Varying a minibinder against a bacterial HPt domain

A lone tyrosine stands out on the surface considered here. It is the only aromatic residue in a mostly helical site, where aliphatic side chains mingle with acidic ones and a loop supplies a methionine and an aspartate. The site belongs to a bacterial HPt domain-containing protein.

The target sequence is: MDAPNSLTVLDRDQLRDITMDDDSLMREILSVLVDDTRRQMELLDSAIRDQDVTRCMRLAHYSKGACANVGANSAAAILKDIESKASNREFHACEAALGRLGQEMELLRSAAIAL

The starting design, a 90-residue minibinder, is: SRRRRAKKRHNIENLRRMGRDLSPEDRAELEEILRRVEEIETREEAEAFLAEVKERYFEGEEAEGYSVNFKLVLRVLAHMLRHLFAGDDD

In silico complex, binder last:
């Protein structure tokens, strides 16, 4: 059973369960997620600069769901934080969190290589 | 077999959970896909269905209209179906 721990880079048990322990599929899923999330980060960066609350929240919510699905719980937590900070119009904090998300994507790529 | 059907139900529940944050349209599409998966009982049926999924959602003109997250869920679904029936004598 998967504990909702926002500090884990990757819940490997969750990912293994949905891929039936196929390391190649696990790597493929993580690669697709990282690539998609980085594309969303570019859009999110633009929405933050535009101070567009609704767009920030919508983009963060979408990526949060995708990250949570594969067990990328720390990334999902960062995106939840961006969603919350945007709702409070704390755009400087959103920008800082986006930087942390970029670092998290590097950690996810490293976790995929270590599979 | 009974074990295969139980695995399929578990997998369907996991796929449904993975899809909870999809758009309403993509969720409805996923639910129809999952309903059809529930009806699959042989390797031949699974292979035919996966060919249809590939053609419609990954190769067809409308493939670009589906979100990357929706396609990710379908990649997991395809993998699960192949494992349910691959080399399975029971």
């Amino acid at each position: 059973m998967d504990a909702p721990n926002s500090l884990t880079v990757l819940d490997r048990d969750q990912l293994r369960d949905i891929t039936m322990d196929d390391d190649s599929l696990m790597r493929e899923i993580l690669s697709v997620l990282v690539d998609d999330t980085r594309r969303q980060m570019e859009l999110l960066d633009s929405a933050i600069r535009d101070q567009d609350v609704t767009r920030c929240m919508r983009l963060a919510h979408y990526s949060k769901g995708a990250c949570a699905n594969v067990g990328a719980n720390s990334a999902a937590a960062i995106l939840k934080d961006i969603e919350s900070k945007a709702s409070n119009r704390e755009f400087h904090a959103c920008e800082a969190a986006l930087g942390r998300l970029g670092q998290e994507m590097e950690l996810l790529r490293s976790a995929a290589i270590a599979l | 077999s009974r074990r295969r059907r139980a695995k399929k139900r578990h997998n369907i529940e996991n796929l449904r959970r993975m899809g909870r944050d999809l758009s309403p349209e993509d969720r409805a599409e996923l639910e129809e896909i999952l309903r059809r998966v529930e009806e699959i009982e042989t390797r031949e049926e699974a292979e035919a269905f996966l060919a249809e999924v590939k053609e419609r959602y990954f190769e067809g003109e409308e493939a670009e209209g589906y979100s990357v997250n929706f396609k990710l869920v379908l990649r997991v679904l395809a993998h699960m179906l192949r494992h349910l029936f691959a080399g399975d004598d029971d």

All the structures and outcomes here are computed predictions, and none has been tested by experiment.

The starting binder meets the target mainly through helix 5. Along it, V68 rests against target D36, N69 against target A66, L72 against target V32, V76 against target I29, H79 against target L25, and H83 against target M20. From helix 1, binder M18 touches target I18 and N69, and its backbone hydrogen bonds to the latter. Note that each chain has its own N69. Every round alters the best design so far and is judged against it.

Round 1 tries R75I in helix 5, after which the binder is predicted to show a large gain in affinity over the starting design. The arginine only grazes target V32, whereas the isoleucine settles against target E28 and I29. The binder also shifts on the target, and the backbone of its V68 gains a hydrogen bond to target Y62. An arginine might seem the natural partner for an acidic surface, but a compact hydrophobic side chain appears to fit more closely against this target helix. R75I is carried forward.

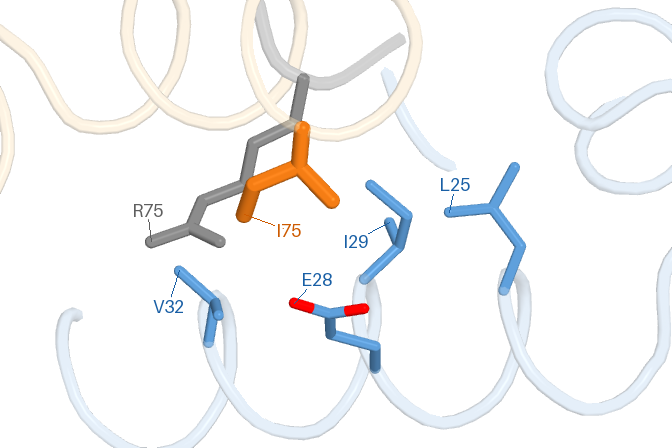
R75I is shown with the old side chain in gray, the new one in orange, and target L25, E28, I29 and V32 in blue. Each close-up shows one of several predicted models, with close polar atoms joined by dashes; some don't hold up in repeat predictions, and the text doesn't count them.

For V76M in round 2, the predicted call is far worse. In the shifted pose, this helix 5 valine leans on target L25. With methionine in its place, the binder has no reliable placement on the target. A likely reading is that the space suits a short side chain and cannot take a longer one, even a hydrophobic one. The valine stays.

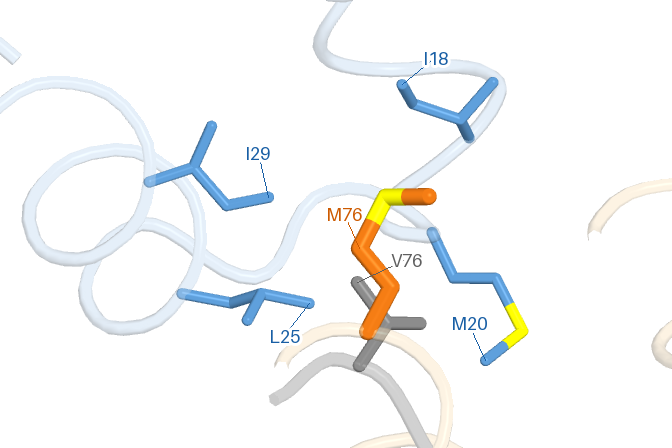
V76M is shown with target I18, M20, L25 and I29.

Introduced in round 3, N69Q is a predicted improvement for binding. The binder's asparagine, in helix 5, lies against target A66 and hydrogen bonds to target N69. Glutamine instead bonds to the backbone of target G65. It carries the same amide on a chain one carbon longer, which probably lets it reach the main chain where a glycine leaves it exposed. N69Q joins R75I in the best design so far.

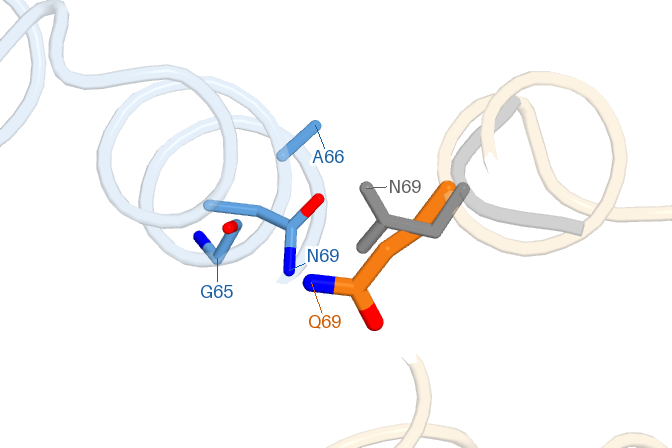
Binder N69Q is shown with target G65, A66 and N69.

The change in round 4 is H79N, and the modelled hold on the target is far looser. The histidine sits in helix 5 among target M20, D22 and L25, with a hydrogen bond to D22 in the loop. The asparagine variant yields no trustworthy complex. Asparagine can form hydrogen bonds too, but it may lack the reach and the flat ring needed to serve the aspartate and its hydrophobic neighbors together. The change is dropped.

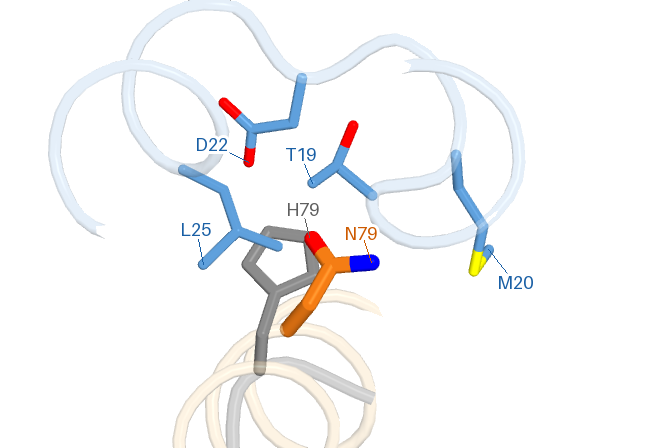
H79N is shown with target T19, M20, D22 and L25.

After V68N+M80W in round 5, the binder is expected to lose a great deal of affinity relative to the best design so far. Both positions are in helix 5: V68 contacts target D36 and Y62, with its backbone bonded to Y62, and M80 lies on target M20. The variant cannot be placed with confidence. Asparagine may be too polar beside the tyrosine ring, or tryptophan too bulky beside the loop, but the two effects cannot be separated. Neither change is kept.

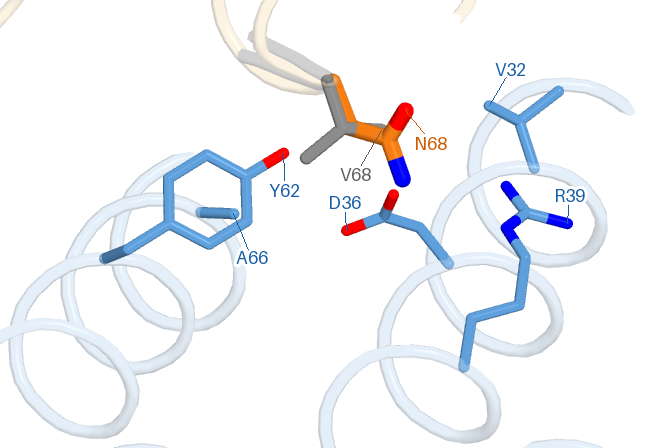
V68N is shown with target V32, D36, R39, Y62 and A66, with the variant laid onto the earlier design's pose.

Round 6 brings Q69A, and the computed verdict is far worse. Alanine has no amide to offer the backbone of target G65, and its methyl group only brushes target Y62 and A66. This suggests that the glutamine contributes through its reach and polar tip, for which alanine's liking for helices is no substitute. The binder keeps Q69.

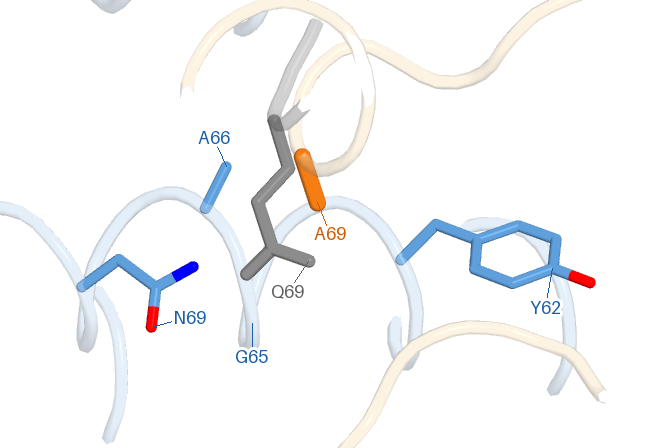
Q69A is shown with target Y62, G65, A66 and N69.

At the same position in round 7, Q69H is a large predicted setback for binding. Histidine gives up the bond to the backbone of target G65, but it fits against target G65, A66 and N69 and hydrogen bonds to that asparagine. These contacts look respectable and do not explain the size of the loss. Of the four residues seen here, the favored glutamine is the only one to make the backbone bond, which may matter. It stays.

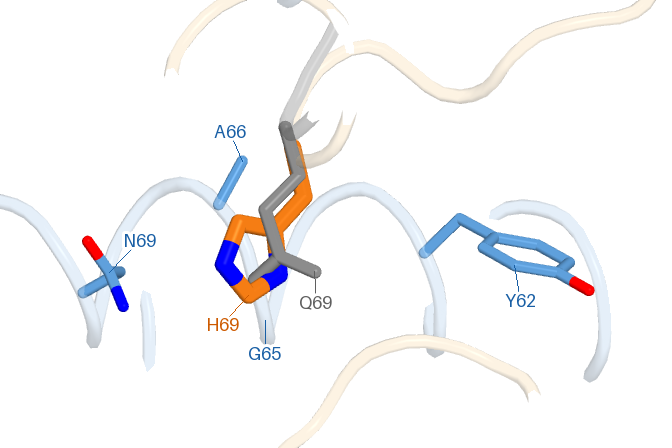
Q69H is shown with target Y62, G65, A66 and N69.

Round 8 moves to helix 1 with N14M+M18F, and the predicted hold is tighter. Binder N14 has no consistent contact with the target, while the new methionine reaches target I18. At binder position 18, phenylalanine keeps the contact with that isoleucine, though the backbone hydrogen bond to target N69 is lost. Elsewhere, binder V76 also comes against target I18, and binder I75 leaves target I29. Surrounding the isoleucine with hydrophobic side chains plausibly outweighs the losses, although neither change can claim the credit alone. Both are carried forward.

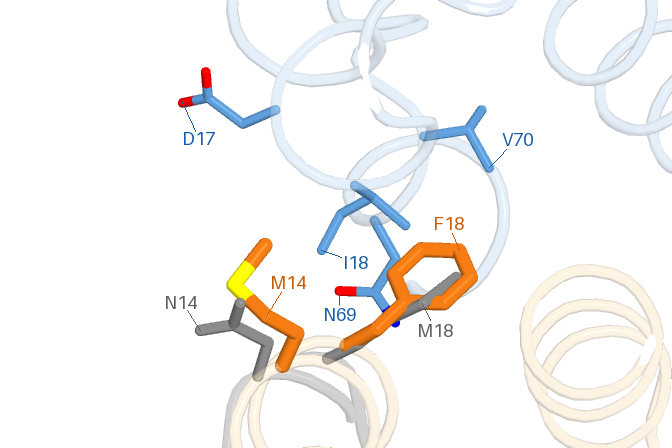
N14M+M18F is shown with target D17, I18, N69 and V70.

After S67L+H79K in round 9, the binder shows a loss in computed affinity. At position 67, in a binder loop, leucine touches target Y62 just as serine does. At 79, lysine replaces the hydrogen bond to target D22 with a salt bridge and still meets target L25. Binder Q69 gains contact with target A66, and binder I75 with target I29 and V32. However, binder M14 leaves target I18, and binder V68 loses both its packing and its backbone bond with target Y62. Those losses may cost more than the salt bridge returns, though it is unclear which change causes them. The pair is set aside.

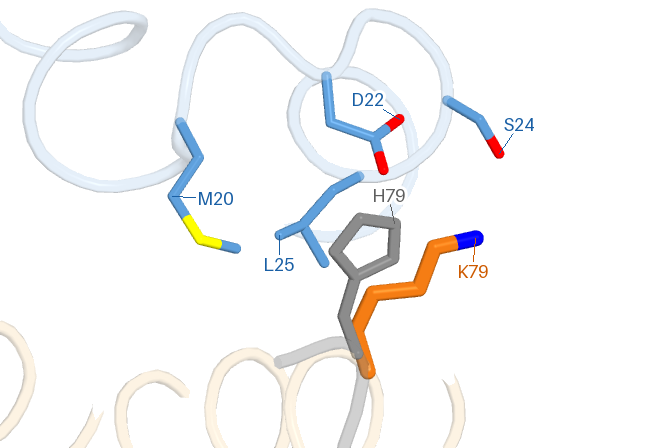
H79K is shown with target M20, D22, S24 and L25.

For H79L in round 10, the prediction is far worse. The histidine touches target D22 and L25 and hydrogen bonds to D22, and with leucine no dependable binding mode emerges. Leucine could suit target L25, but it would presumably leave the charged aspartate facing a side chain that cannot bond to it. The histidine remains.

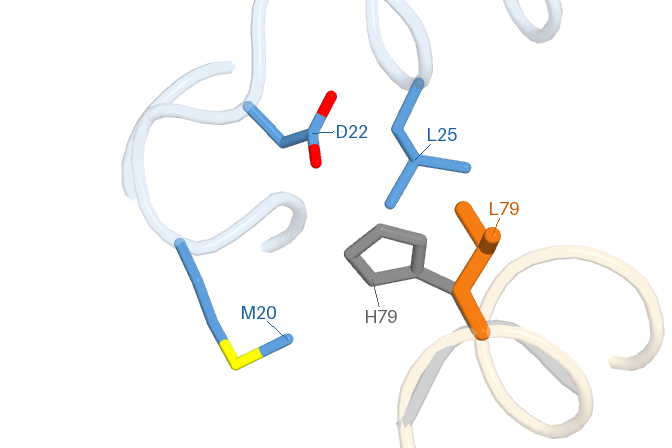
H79L is shown with target M20, D22 and L25, with the variant laid onto the earlier design's pose.

Put into the binder in round 11, V68P is a major setback for modelled binding. The valine sits against target D36 and Y62 and bonds to Y62 through its backbone, while the proline variant's position on the target is uncertain. Proline has no backbone amide hydrogen and restricts the shape of the chain, so it could disrupt that bond or distort this part of helix 5. It is not kept.

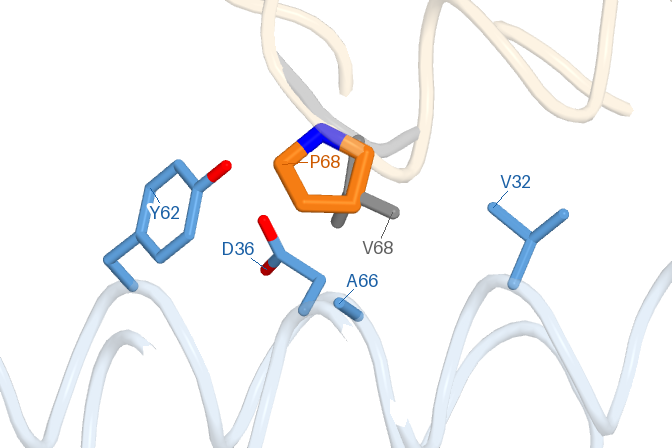
V68P is shown with target V32, D36, Y62 and A66, with the variant laid onto the earlier design's pose.

The changes in round 12 are H79V+M80G, and the expected hold is much looser. Beforehand, binder H79 engages target D22 and L25, and binder M80 covers target M20. Afterward, there is no convincing complex to inspect. Valine's side chain cannot hydrogen bond to the aspartate, and glycine both removes a side chain and tends to destabilize helices. Either could loosen helix 5 from the target's loop, and both are discarded.

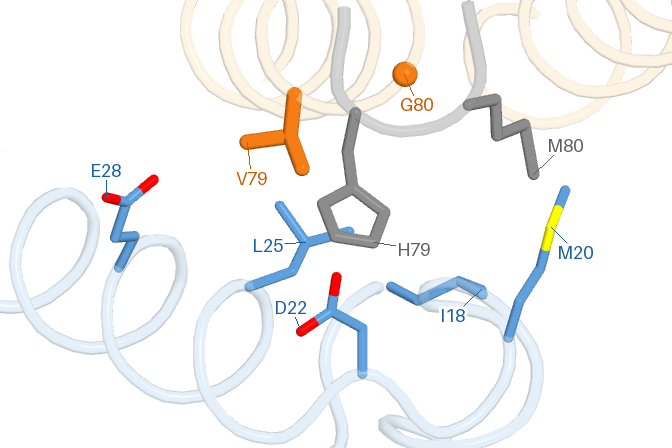
H79V+M80G is shown with target I18, M20, D22, L25 and E28.

With V76E in round 13, the binder is predicted to show a steep loss in affinity. In the best design so far, the valine nestles against target I18 and I29. The glutamate variant has no well-defined placement. Burying a longer, charged side chain against isoleucines is probably costly, especially on a target surface that is already acidic. The valine is retained.

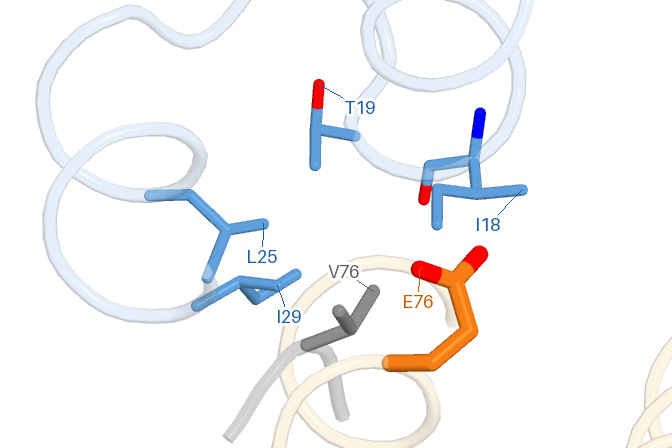
V76E is shown with target I18, T19, L25 and I29.

Round 14 tries F18E+V76I, and the computed call is far worse. Binder F18 and V76 both contact target I18, with the valine also meeting target I29, and the variant's contacts cannot be read reliably. It is tempting to blame the glutamate, which puts a charge where a hydrophobic ring was. Yet isoleucine adds a carbon at a position that may have no room to spare, so either could be responsible. Neither goes forward.

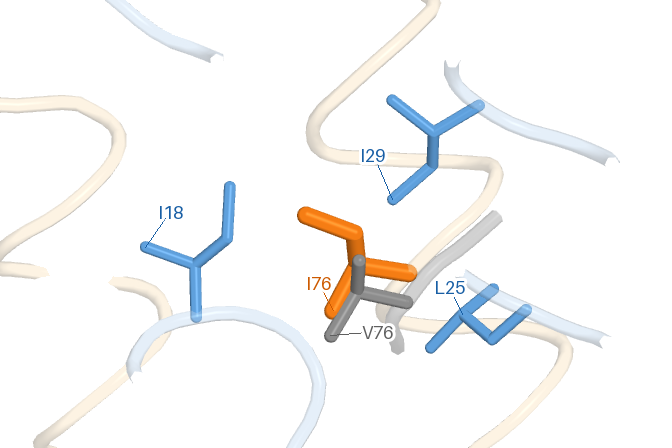
V76I is shown with target I18, L25 and I29.

Introduced alone in round 15, V76L is a severe setback for predicted binding. The valine's fit against target I18 and I29 gives way to a complex too uncertain to interpret. Leucine is also hydrophobic and is generally more comfortable in a helix, so its larger size and different branching are the likely trouble. That agrees with the results for methionine and glutamate, both longer than valine. The binder keeps V76.

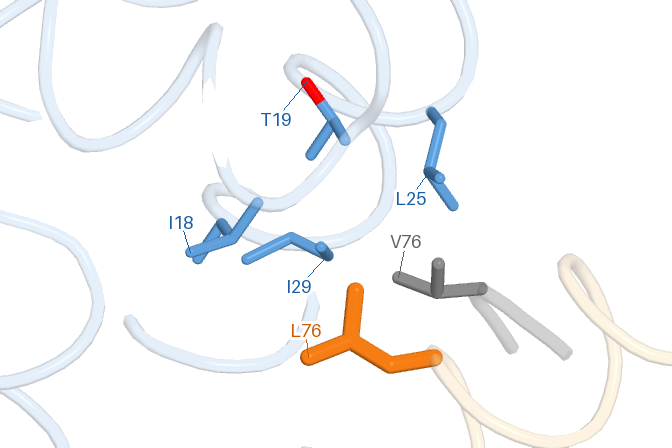
V76L is shown with target I18, T19, L25 and I29.

In round 16 the changes are F18K+G65S, and the computed grip is far looser. Binder F18 lies on target I18, while the binder's own G65, in helix 4, makes no lasting contact with the target. No credible bound arrangement is found for the variant. Lysine's charged tip seems a poor replacement for a ring beside isoleucine, but serine could also alter the binder's local shape. The pair is dropped.

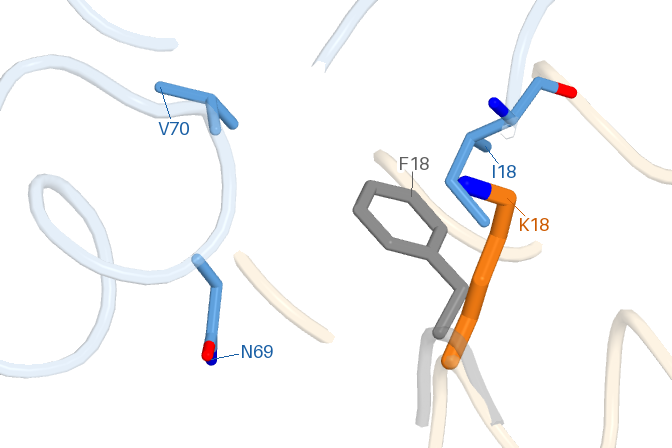
F18K is shown with target I18, N69 and V70, with the variant laid onto the earlier design's pose.

After F18L+D26E in round 17, the binder is expected to show a large loss in affinity. Leucine replaces the ring that covers target I18, and glutamate replaces a helix 2 aspartate with no regular target contact. The modelling leaves it unclear where this variant sits. As both changes are chemically mild, the result hints that position 18 needs the breadth of an aromatic ring, though an indirect effect of D26E cannot be excluded. Neither is adopted.

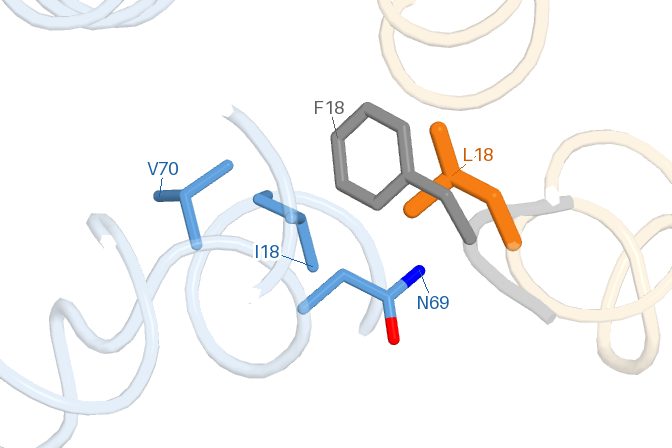
F18L is shown with target I18, N69 and V70.

The best design overall is the one from round 8, carrying N14M+M18F+N69Q+R75I. It ranks far above the start in predicted binding, and its interface is modelled with confidence.

Its sequence is: SRRRRAKKRHNIEMLRRFGRDLSPEDRAELEEILRRVEEIETREEAEAFLAEVKERYFEGEEAEGYSVQFKLVLIVLAHMLRHLFAGDDD

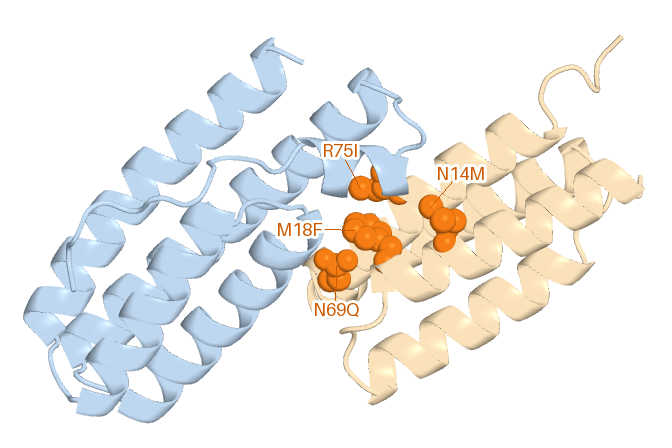
The whole final complex is shown with the target in pale blue, the binder in pale orange, and the side chains that differ from the start as orange spheres.

Against this target, the predictions favor a closely fitted hydrophobic face on binder helix 5. L72 lies on target I29 and V32, isoleucine at 75 rests against target E28 and is much preferred to arginine, and V76 meets target I18 and I29. From helix 1, the favored pairing is methionine at 14 with phenylalanine at 18, both covering target I18, although neither position is ever varied alone.

Around that face, the predictions favor particular polar partners. Histidine at binder position 79 hydrogen bonds to target D22 while touching target L25, and binder M80 beside it meets target M20. At the other end, binder S67 and V68 contact target Y62, with the valine adding a backbone hydrogen bond to it and touching target D36. Glutamine is preferred at binder position 69, though its role varies: it bonds to the backbone of target G65 when introduced, and rests against target N69 in the final model.

The predictions argue against longer side chains at binder position 76, proline at 68, alanine or histidine at 69, and asparagine or leucine at 79. Less directly, since the evidence comes from paired changes, they discourage giving up the binder's F18 or M80. What they favor is hydrophobic side chains sized to the space around the target's isoleucines, flanked by hydrogen bonds to its loop aspartate and its lone tyrosine.